The target is a DUF72 domain-containing protein from the bacterial division WOR-3.

Target sequence: MVKIGCCGFPVARSKYFENFDVIEIQRTFYDFVNPHFEFLLKAPQFITHSAKSPTYRRVRIRTDMKLNALGGFQPTKEVFNAYEAVYNYAKILRARIIIFQTPPSFTPKKKNLKNMERFFNKIERGNLILGWESRGRWSPAEIREVCKKFDLVDVVDPFLRGPVSGSLFYFRLHGGRGYRHRYTEEELLQLASSIKKKDGYVMFNNISMFLDAQRFKSLF

Starting minibinder: NDDEEEEKKVQKFLRELFKLMEEAEKKGDDDSKDEAIKKAKKLYKKYGNTKKLKHLLRVFEYFVLEL

Backbone model:
Amino acid sequence: MVKIGCCGFPVARSKYFENFDVIEIQRTFYDFVNPHFEFLLKAPQFITHSAKSPTYRRVRIRTDMKLNALGGFQPTKEVFNAYEAVYNYAKILRARIIIFQTPPSFTPKKKNLKNMERFFNKIERGNLILGWESRGRWSPAEIREVCKKFDLVDVVDPFLRGPVSGSLFYFRLHGGRGYRHRYTEEELLQLASSIKKKDGYVMFNNISMFLDAQRFKSLF
Amino acid sequence: NDDEEEEKKVQKFLRELFKLMEEAEKKGDDDSKDEAIKKAKKLYKKYGNTKKLKHLLRVFEYFVLEL
């Protein structure tokens, strides 16, 4: 079973729900209207991104947050409080999946791996599926080992690489640098063929995502 | 029943938080973000200070800080 949707609402809510039954939520809220509609969550950057990341250039850090305590799965109150908040939000939304996207600066160093171990061993997961979208300089073997050790879905853009671990696939289609790529019919047919006998999610995040997700959904 | 009443209250609170988030994102300055958090805290108190609503308020604060 393949579920197809977008990363956020590219159109008015009512139009989106006429076309899709799943969405990946980040930095927004939604009232629970349809019990069959599925919400997926992206974890806040305070868990994954150090304060040096360019994703903070427009964020005002509160005075009670220590800059050096943010991101990297560090064993800090700041990181664990952010996880507890998103975990409880996931329960309210009946979301099945939380995605952790790490920045390119989060590399396979011993400190980062120890922090991941401390984080994933300490947090309450319940029945949630957790996904990890790595960036930067991780080998396939390193990604497989991390995902296997902590029971993570390897979240990928399938046009950049294939996933190396997980009980289901989770694809985030970014449309290249700048999110501008419009997927061709041949690209969508090839992707559909590669996943027809598998379970997972195909979540579009390119500028043309509403149209491209509709075109892809029509192949099923 | 009481579970349906609680669920309707949660849904209404989420809708209000969505409106506050949209207003803060549209304006984008630090004063607008602070005002959104202040309004969300007032709504939390108005809706009865439940544990579930406290978690929603907390995640709202994190999301506003990411704007």

The structures and binding effects described here may be plausible, but all are computed and none is measured.

The first trial is L56Y, in the binder's third helix, where the leucine rests against Y89 and I92 of the target. Following this mutation, predicted binding is reduced, and the model can no longer place the binder with confidence. Tyrosine is longer, more rigid and more polar than leucine, and may fit this hydrophobic patch poorly. The starting design remains the template, the best design so far, on which each trial is built.

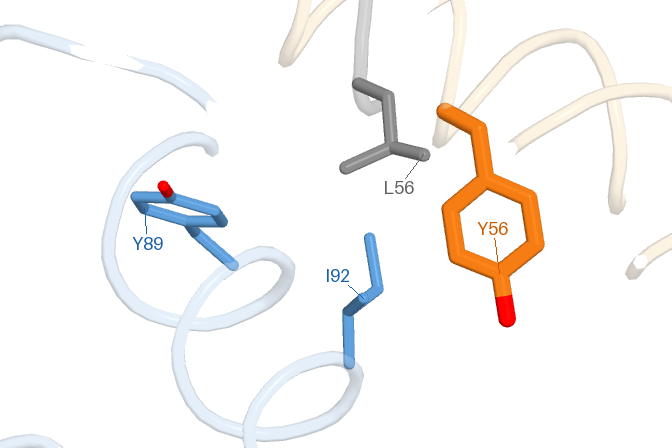
L56Y beside target Y89 and I92, with the old side chain in gray, the new one in orange and the target's residues in blue. In every panel, a dashed line is a polar contact in that particular model; a bond that most other predictions lack is treated as absent in the text.

Further along that helix, F63H replaces a phenylalanine lying against target R27, T28, F29 and Y89. With F63H applied, binding is expected to weaken. The binder's position again becomes uncertain, perhaps because a polar ring is costly to bury near two of the target's aromatic side chains.

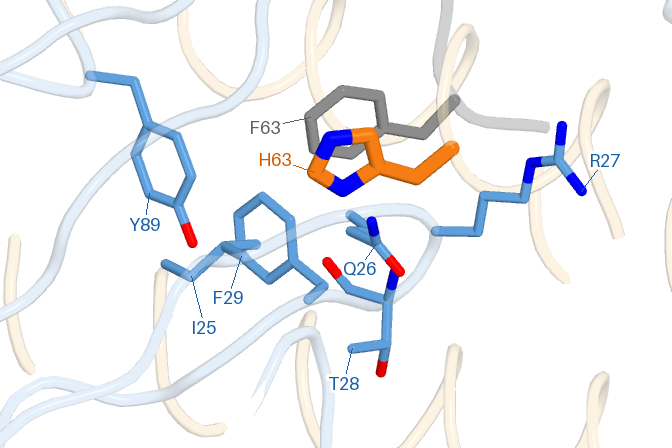
F63H among target residues including R27, T28, F29 and Y89.

Next comes F18I+F60V+E66V. Binder F18 and F60 both touch target F29, while E66 lies against target R27, P44, Q45 and F46 and hydrogen-bonds to the backbone of Q45. Should the binder carry these mutations, its predicted affinity will fall. No reliable complex emerges. Valine cannot make the glutamate's side-chain hydrogen bond, which could matter, but the smaller side chains around F29 might equally be responsible.

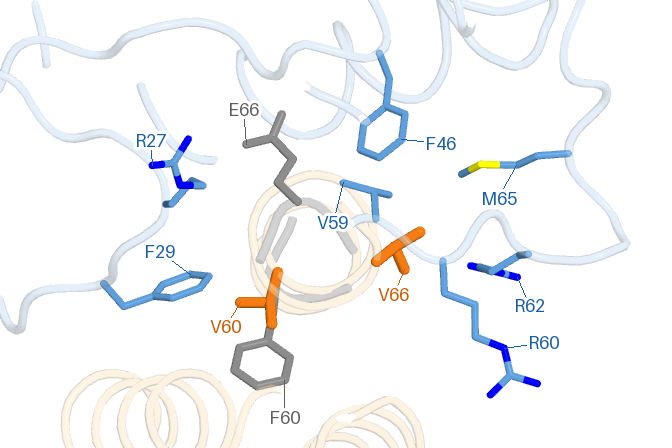
E66V and F60V near target R27, F29 and F46, with the variant laid onto the earlier design's pose.

L14Q+V59A+L65M alters three hydrophobic residues of the binder. L14 covers target F29, Y30 and D31, V59 meets target F29, A85 and Y89, and L65 touches target F46 and R62. With this combination, the computed affinity falls, and the binding arrangement is unclear. Making position 14 polar while shrinking position 59 plausibly strips nonpolar cover from F29, though the methionine cannot be judged separately.

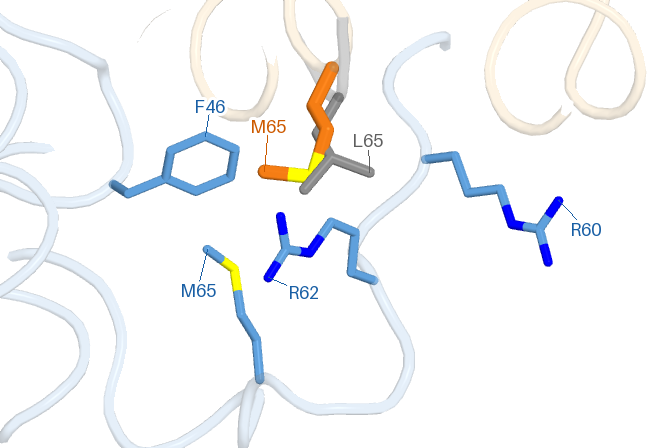
L65M beside target F46, R60, R62 and M65.

L14R+R15S+F18L+K33E revisits the binder's L14 and F18, both neighbors of target F29. It also replaces R15, which forms a salt bridge with target D31, and K33, which hydrogen-bonds to the backbone of target R58. It would seem from the prediction that these mutations leave affinity lower. The model finds no convincing placement. Possible causes include a charge introduced beside F29, the lost salt bridge, and a glutamate that cannot donate lysine's hydrogen bond.

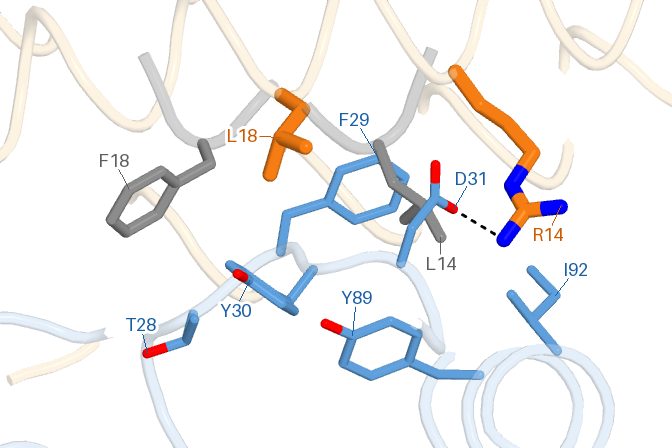
L14R and F18L near target T28, F29, Y30 and D31.

In E7A+F60L+Y62F+E66L, binder E7 only grazes target F32 and R94. F60 touches target F29, Y62 nestles among target F46, M65, N81, A82 and A85, and E66 holds the hydrogen bond to Q45. Following these mutations, modelled binding is reduced, with no dependable structure to inspect. This is another setback involving both F60 and E66, which suggests that at least one matters without telling us which.

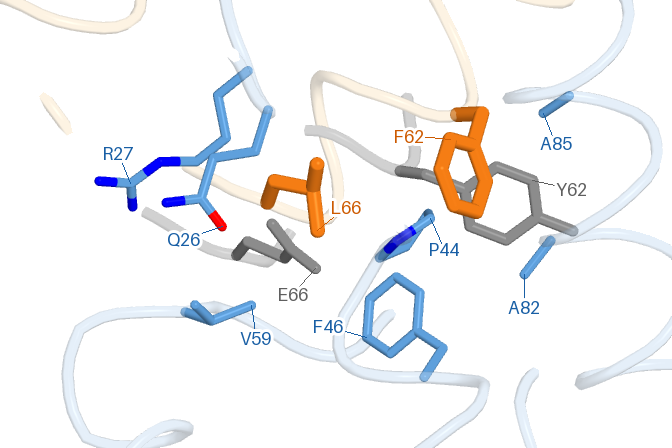
E66L and Y62F near target R27, P44, F46, A82 and A85.

E7F+L17F+M21R stays within the binder's first helix, changing the peripheral E7 along with L17 and M21, which both lean on target F29. With these applied, binding is predicted to drop, and the docking is left in doubt. A bulkier residue at 17 and a charged one at 21 could each disturb the packing around that ring.

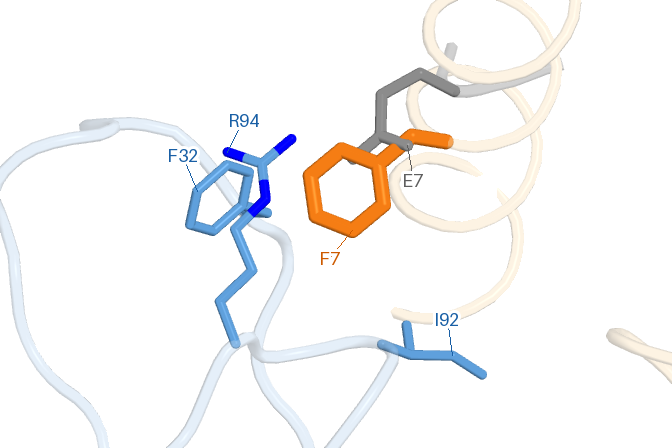
E7F near target F32, I92 and R94, with the variant laid onto the earlier design's pose.

L17M+F60E+E61Q changes two of the binder's contacts with target F29, along with E61, the salt-bridge partner of target R62. Should the binder carry this set, its affinity is expected to fall. Once more the model settles on no clear complex. A carboxylate beside F29 and the loss of an ion pair are both reasonable suspects.

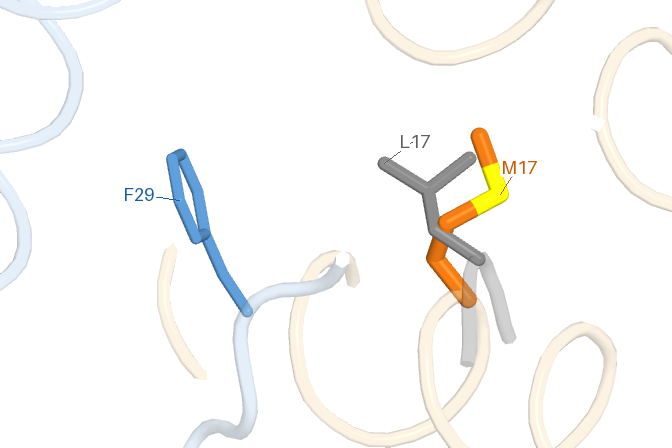
L17M beside target F29.

The next trial is D30N+R58N+V59F+F63V. Binder D30 touches target R60, and binder R58 rests on target A85, close to the like charge of target R62. The binder's V59 sits against F29, A85 and Y89, and its F63 against R27, T28, F29 and Y89. With these mutations, the predicted affinity rises sharply.

The new F59 keeps the valine's partners and also reaches target V86, while V63 stays against R27, T28 and F29 but gives up Y89. N30 still touches target R60, N58 just brushes A85, and binder L65 gains a backbone-to-backbone hydrogen bond with target R60. Moving the aromatic ring one helical turn may fill the hydrophobic surface better, and removing the arginine probably eases repulsion, but their shares cannot be separated. All four mutations enter the template.

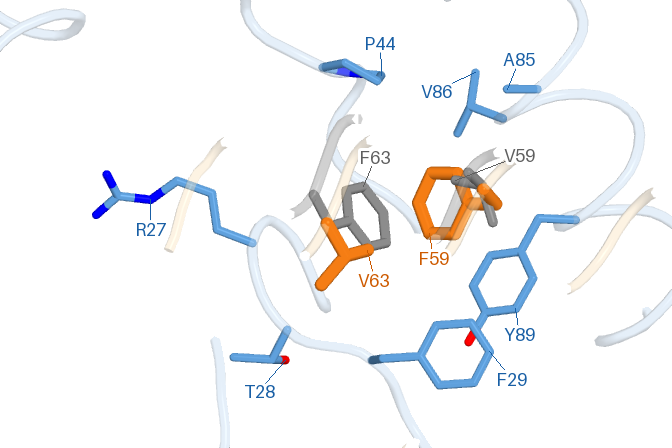
V59F and F63V against target R27, T28, F29, P44, A85, V86 and Y89.

V10G+N58D+L65H is tried on this new template. Binder V10 has no lasting contact with the target and N58 hardly meets A85, whereas L65 touches target F46, R60 and R62 and makes the new backbone hydrogen bond. It would seem that these mutations leave the computed affinity far lower. Confidence in the binder's placement is lost. Glycine may destabilize the first helix, and histidine may be a poor substitute for leucine against F46.

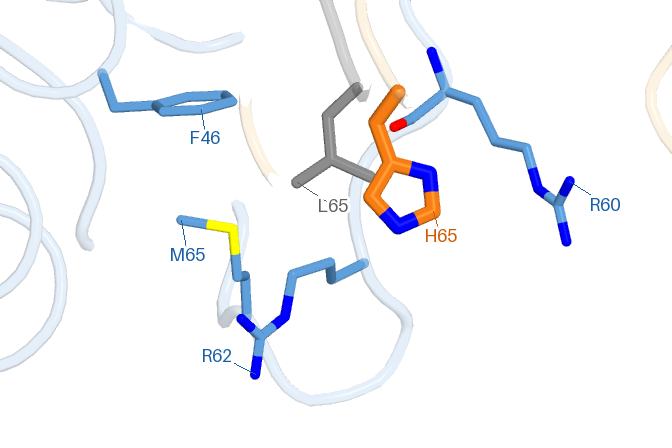
L65H among target F46, R60, R62 and M65.

F18Q changes a single binder residue, whose ring in the current template lies against target R13. Following F18Q, predicted binding is greatly reduced. There is no trustworthy complex to explain the size of the drop, though glutamine may give up the ring's packing against the arginine without offering enough in return.

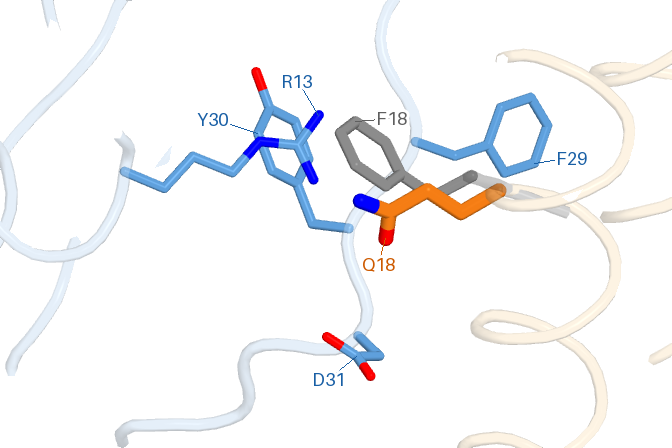
F18Q near target R13, F29, Y30 and D31.

E7D shortens a binder side chain that has no persistent partner on the target. With E7D applied, binding is expected to stay about the same. The aspartate finds no steady partner either, as one might expect of a conservative change outside the interface. The template keeps E7.

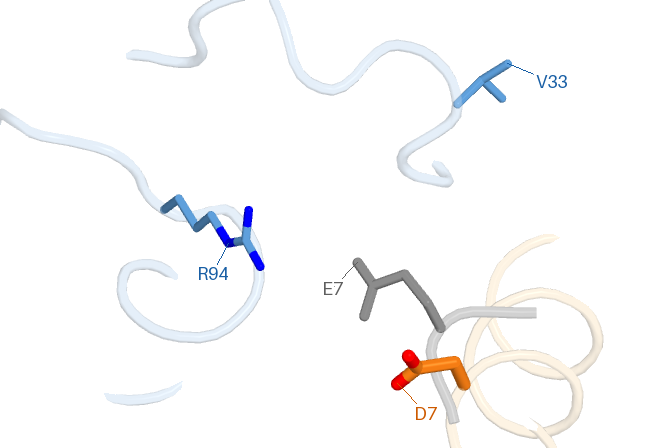
E7D with target V33 and R94.

In M21V+K52R+E66G, binder M21 touches target F29 and K52 touches target I92. E66 lies against target R27, P44 and F46 and bonds to the Q45 backbone. Should the binder carry these mutations, its modelled affinity will fall.

V21 still meets F29, but R52 only skims I92, and G66 loses the hydrogen bond and retains just faint contacts. Elsewhere, binder Q11 gains contact with target F32, while L14 loses D31 and L65 loses F46. The glycine is a likely culprit, since it removes a well-connected side chain and can loosen a helix end, but it is not tested alone.

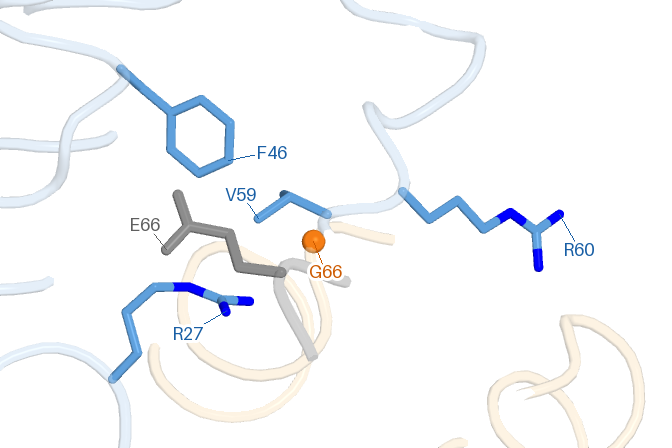
E66G near target R27, F46, V59 and R60, with the old binder laid onto the new pose.

E7Q+F18D+H55A changes the binder's noncontacting E7, the F18 that lies on target R13, and H55, which rests on target N88. With these mutations, the predicted affinity rises.

D18 forms a salt bridge with R13, hydrogen-bonds to the backbone of target F29 and packs against that residue. Q7 stays out of contact, and A55 lightly brushes N88 and I92. Binder M21 and L67 pick up target R27, while R15 loses D31, V63 loses T28, and Y62 loses a hydrogen bond to the backbone of target A82. Aspartate's negative charge could explain why it suits this site where neutral glutamine does not, although the accompanying mutations may contribute. All three are carried into the template.

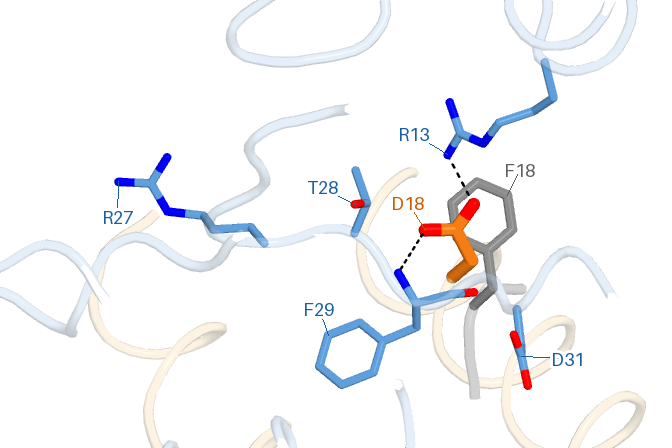
F18D near target R13, R27, T28, F29 and D31.

Q7K+L17V+D18N+L65P follows. Binder Q7 has no steady contact, L17 touches target F29, and D18 engages both R13 and F29. L65 sits against target F46, R60 and R62, bonded to the R60 backbone. It would seem from the model that this combination leaves affinity lower.

K7 remains free and V17 still touches F29, but N18 loses both the salt bridge and the hydrogen bond, barely reaching F29. P65 keeps the backbone bond yet loses target R62, and neighboring E66 loses target P44. This fits a need for the charge at 18, though proline may also distort the end of the third helix.

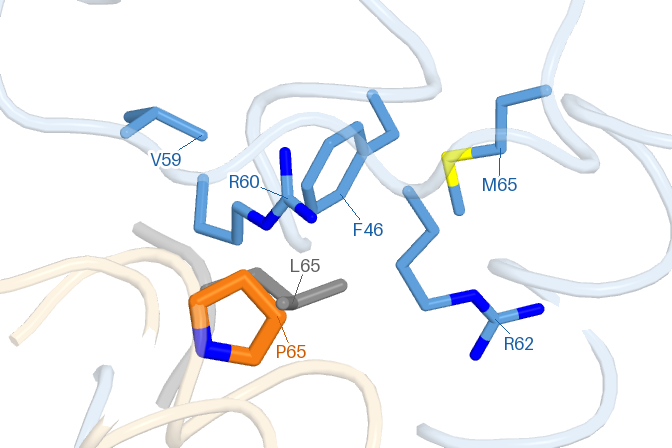
L65P beside target F46, V59, R60, R62 and M65.

M21V is now tried alone, on a template whose methionine touches target R27 and F29. Following M21V, computed binding is enhanced.

The valine keeps F29 and releases R27, which now forms a salt bridge with binder E25. Binder Y62 also regains its hydrogen bond to the A82 backbone. The shorter side chain may leave the arginine room to reach the glutamate. This suggests that the earlier loss with M21V came from K52R or E66G, although the template was different then. The mutation is kept.

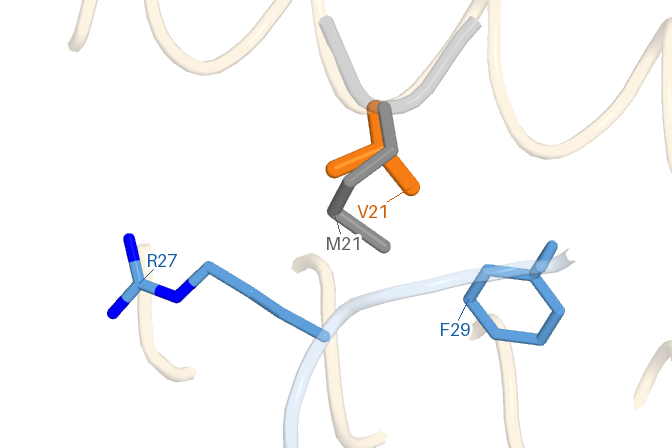
M21V beside target R27 and F29.

This last template is the best design overall, with a confidently modelled interface and predicted binding far better than at the start. It carries E7Q+F18D+M21V+D30N+H55A+R58N+V59F+F63V.

Final sequence: NDDEEEQKKVQKFLRELDKLVEEAEKKGDNDSKDEAIKKAKKLYKKYGNTKKLKALLNFFEYVVLEL

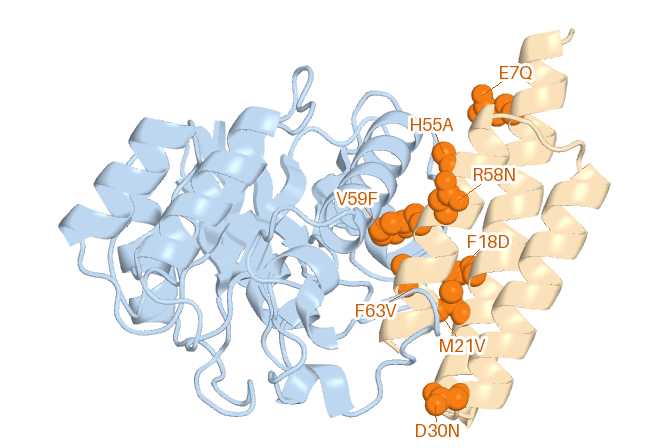
The whole final complex, with the target in pale blue, the binder in pale orange and the side chains that differ from the start as orange spheres.

The predictions favor a binder that surrounds target F29 with nonpolar side chains, here L14, L17, V21, F59, F60 and V63. Size seems to matter as well: the best design has an aromatic ring at 59, reaching target P44, A85, V86 and Y89, and compact valines at 21 and 63. Binder L56 covers target Y89 and I92, while Y62 and L65 pack against target F46.

Around this core, the models favor acidic partners for the target's arginines, with binder D18 facing R13, E25 facing R27, D34 facing R60 and E61 facing R62. They also favor keeping hydrogen bonds to the target's backbone, including those from binder D18 to F29, Y62 to A82, L65 to R60 and E66 to Q45. Binder position 7 appears to matter little.

The clearest things to avoid, on these predictions, are tyrosine at binder position 56, histidine at 63 and glutamine at 18. Evidence from combined mutations also argues, less firmly, against polar or charged residues in the cluster around F29, against arginine at 58 near the target's R62, and against replacing the binder's L65 or E66.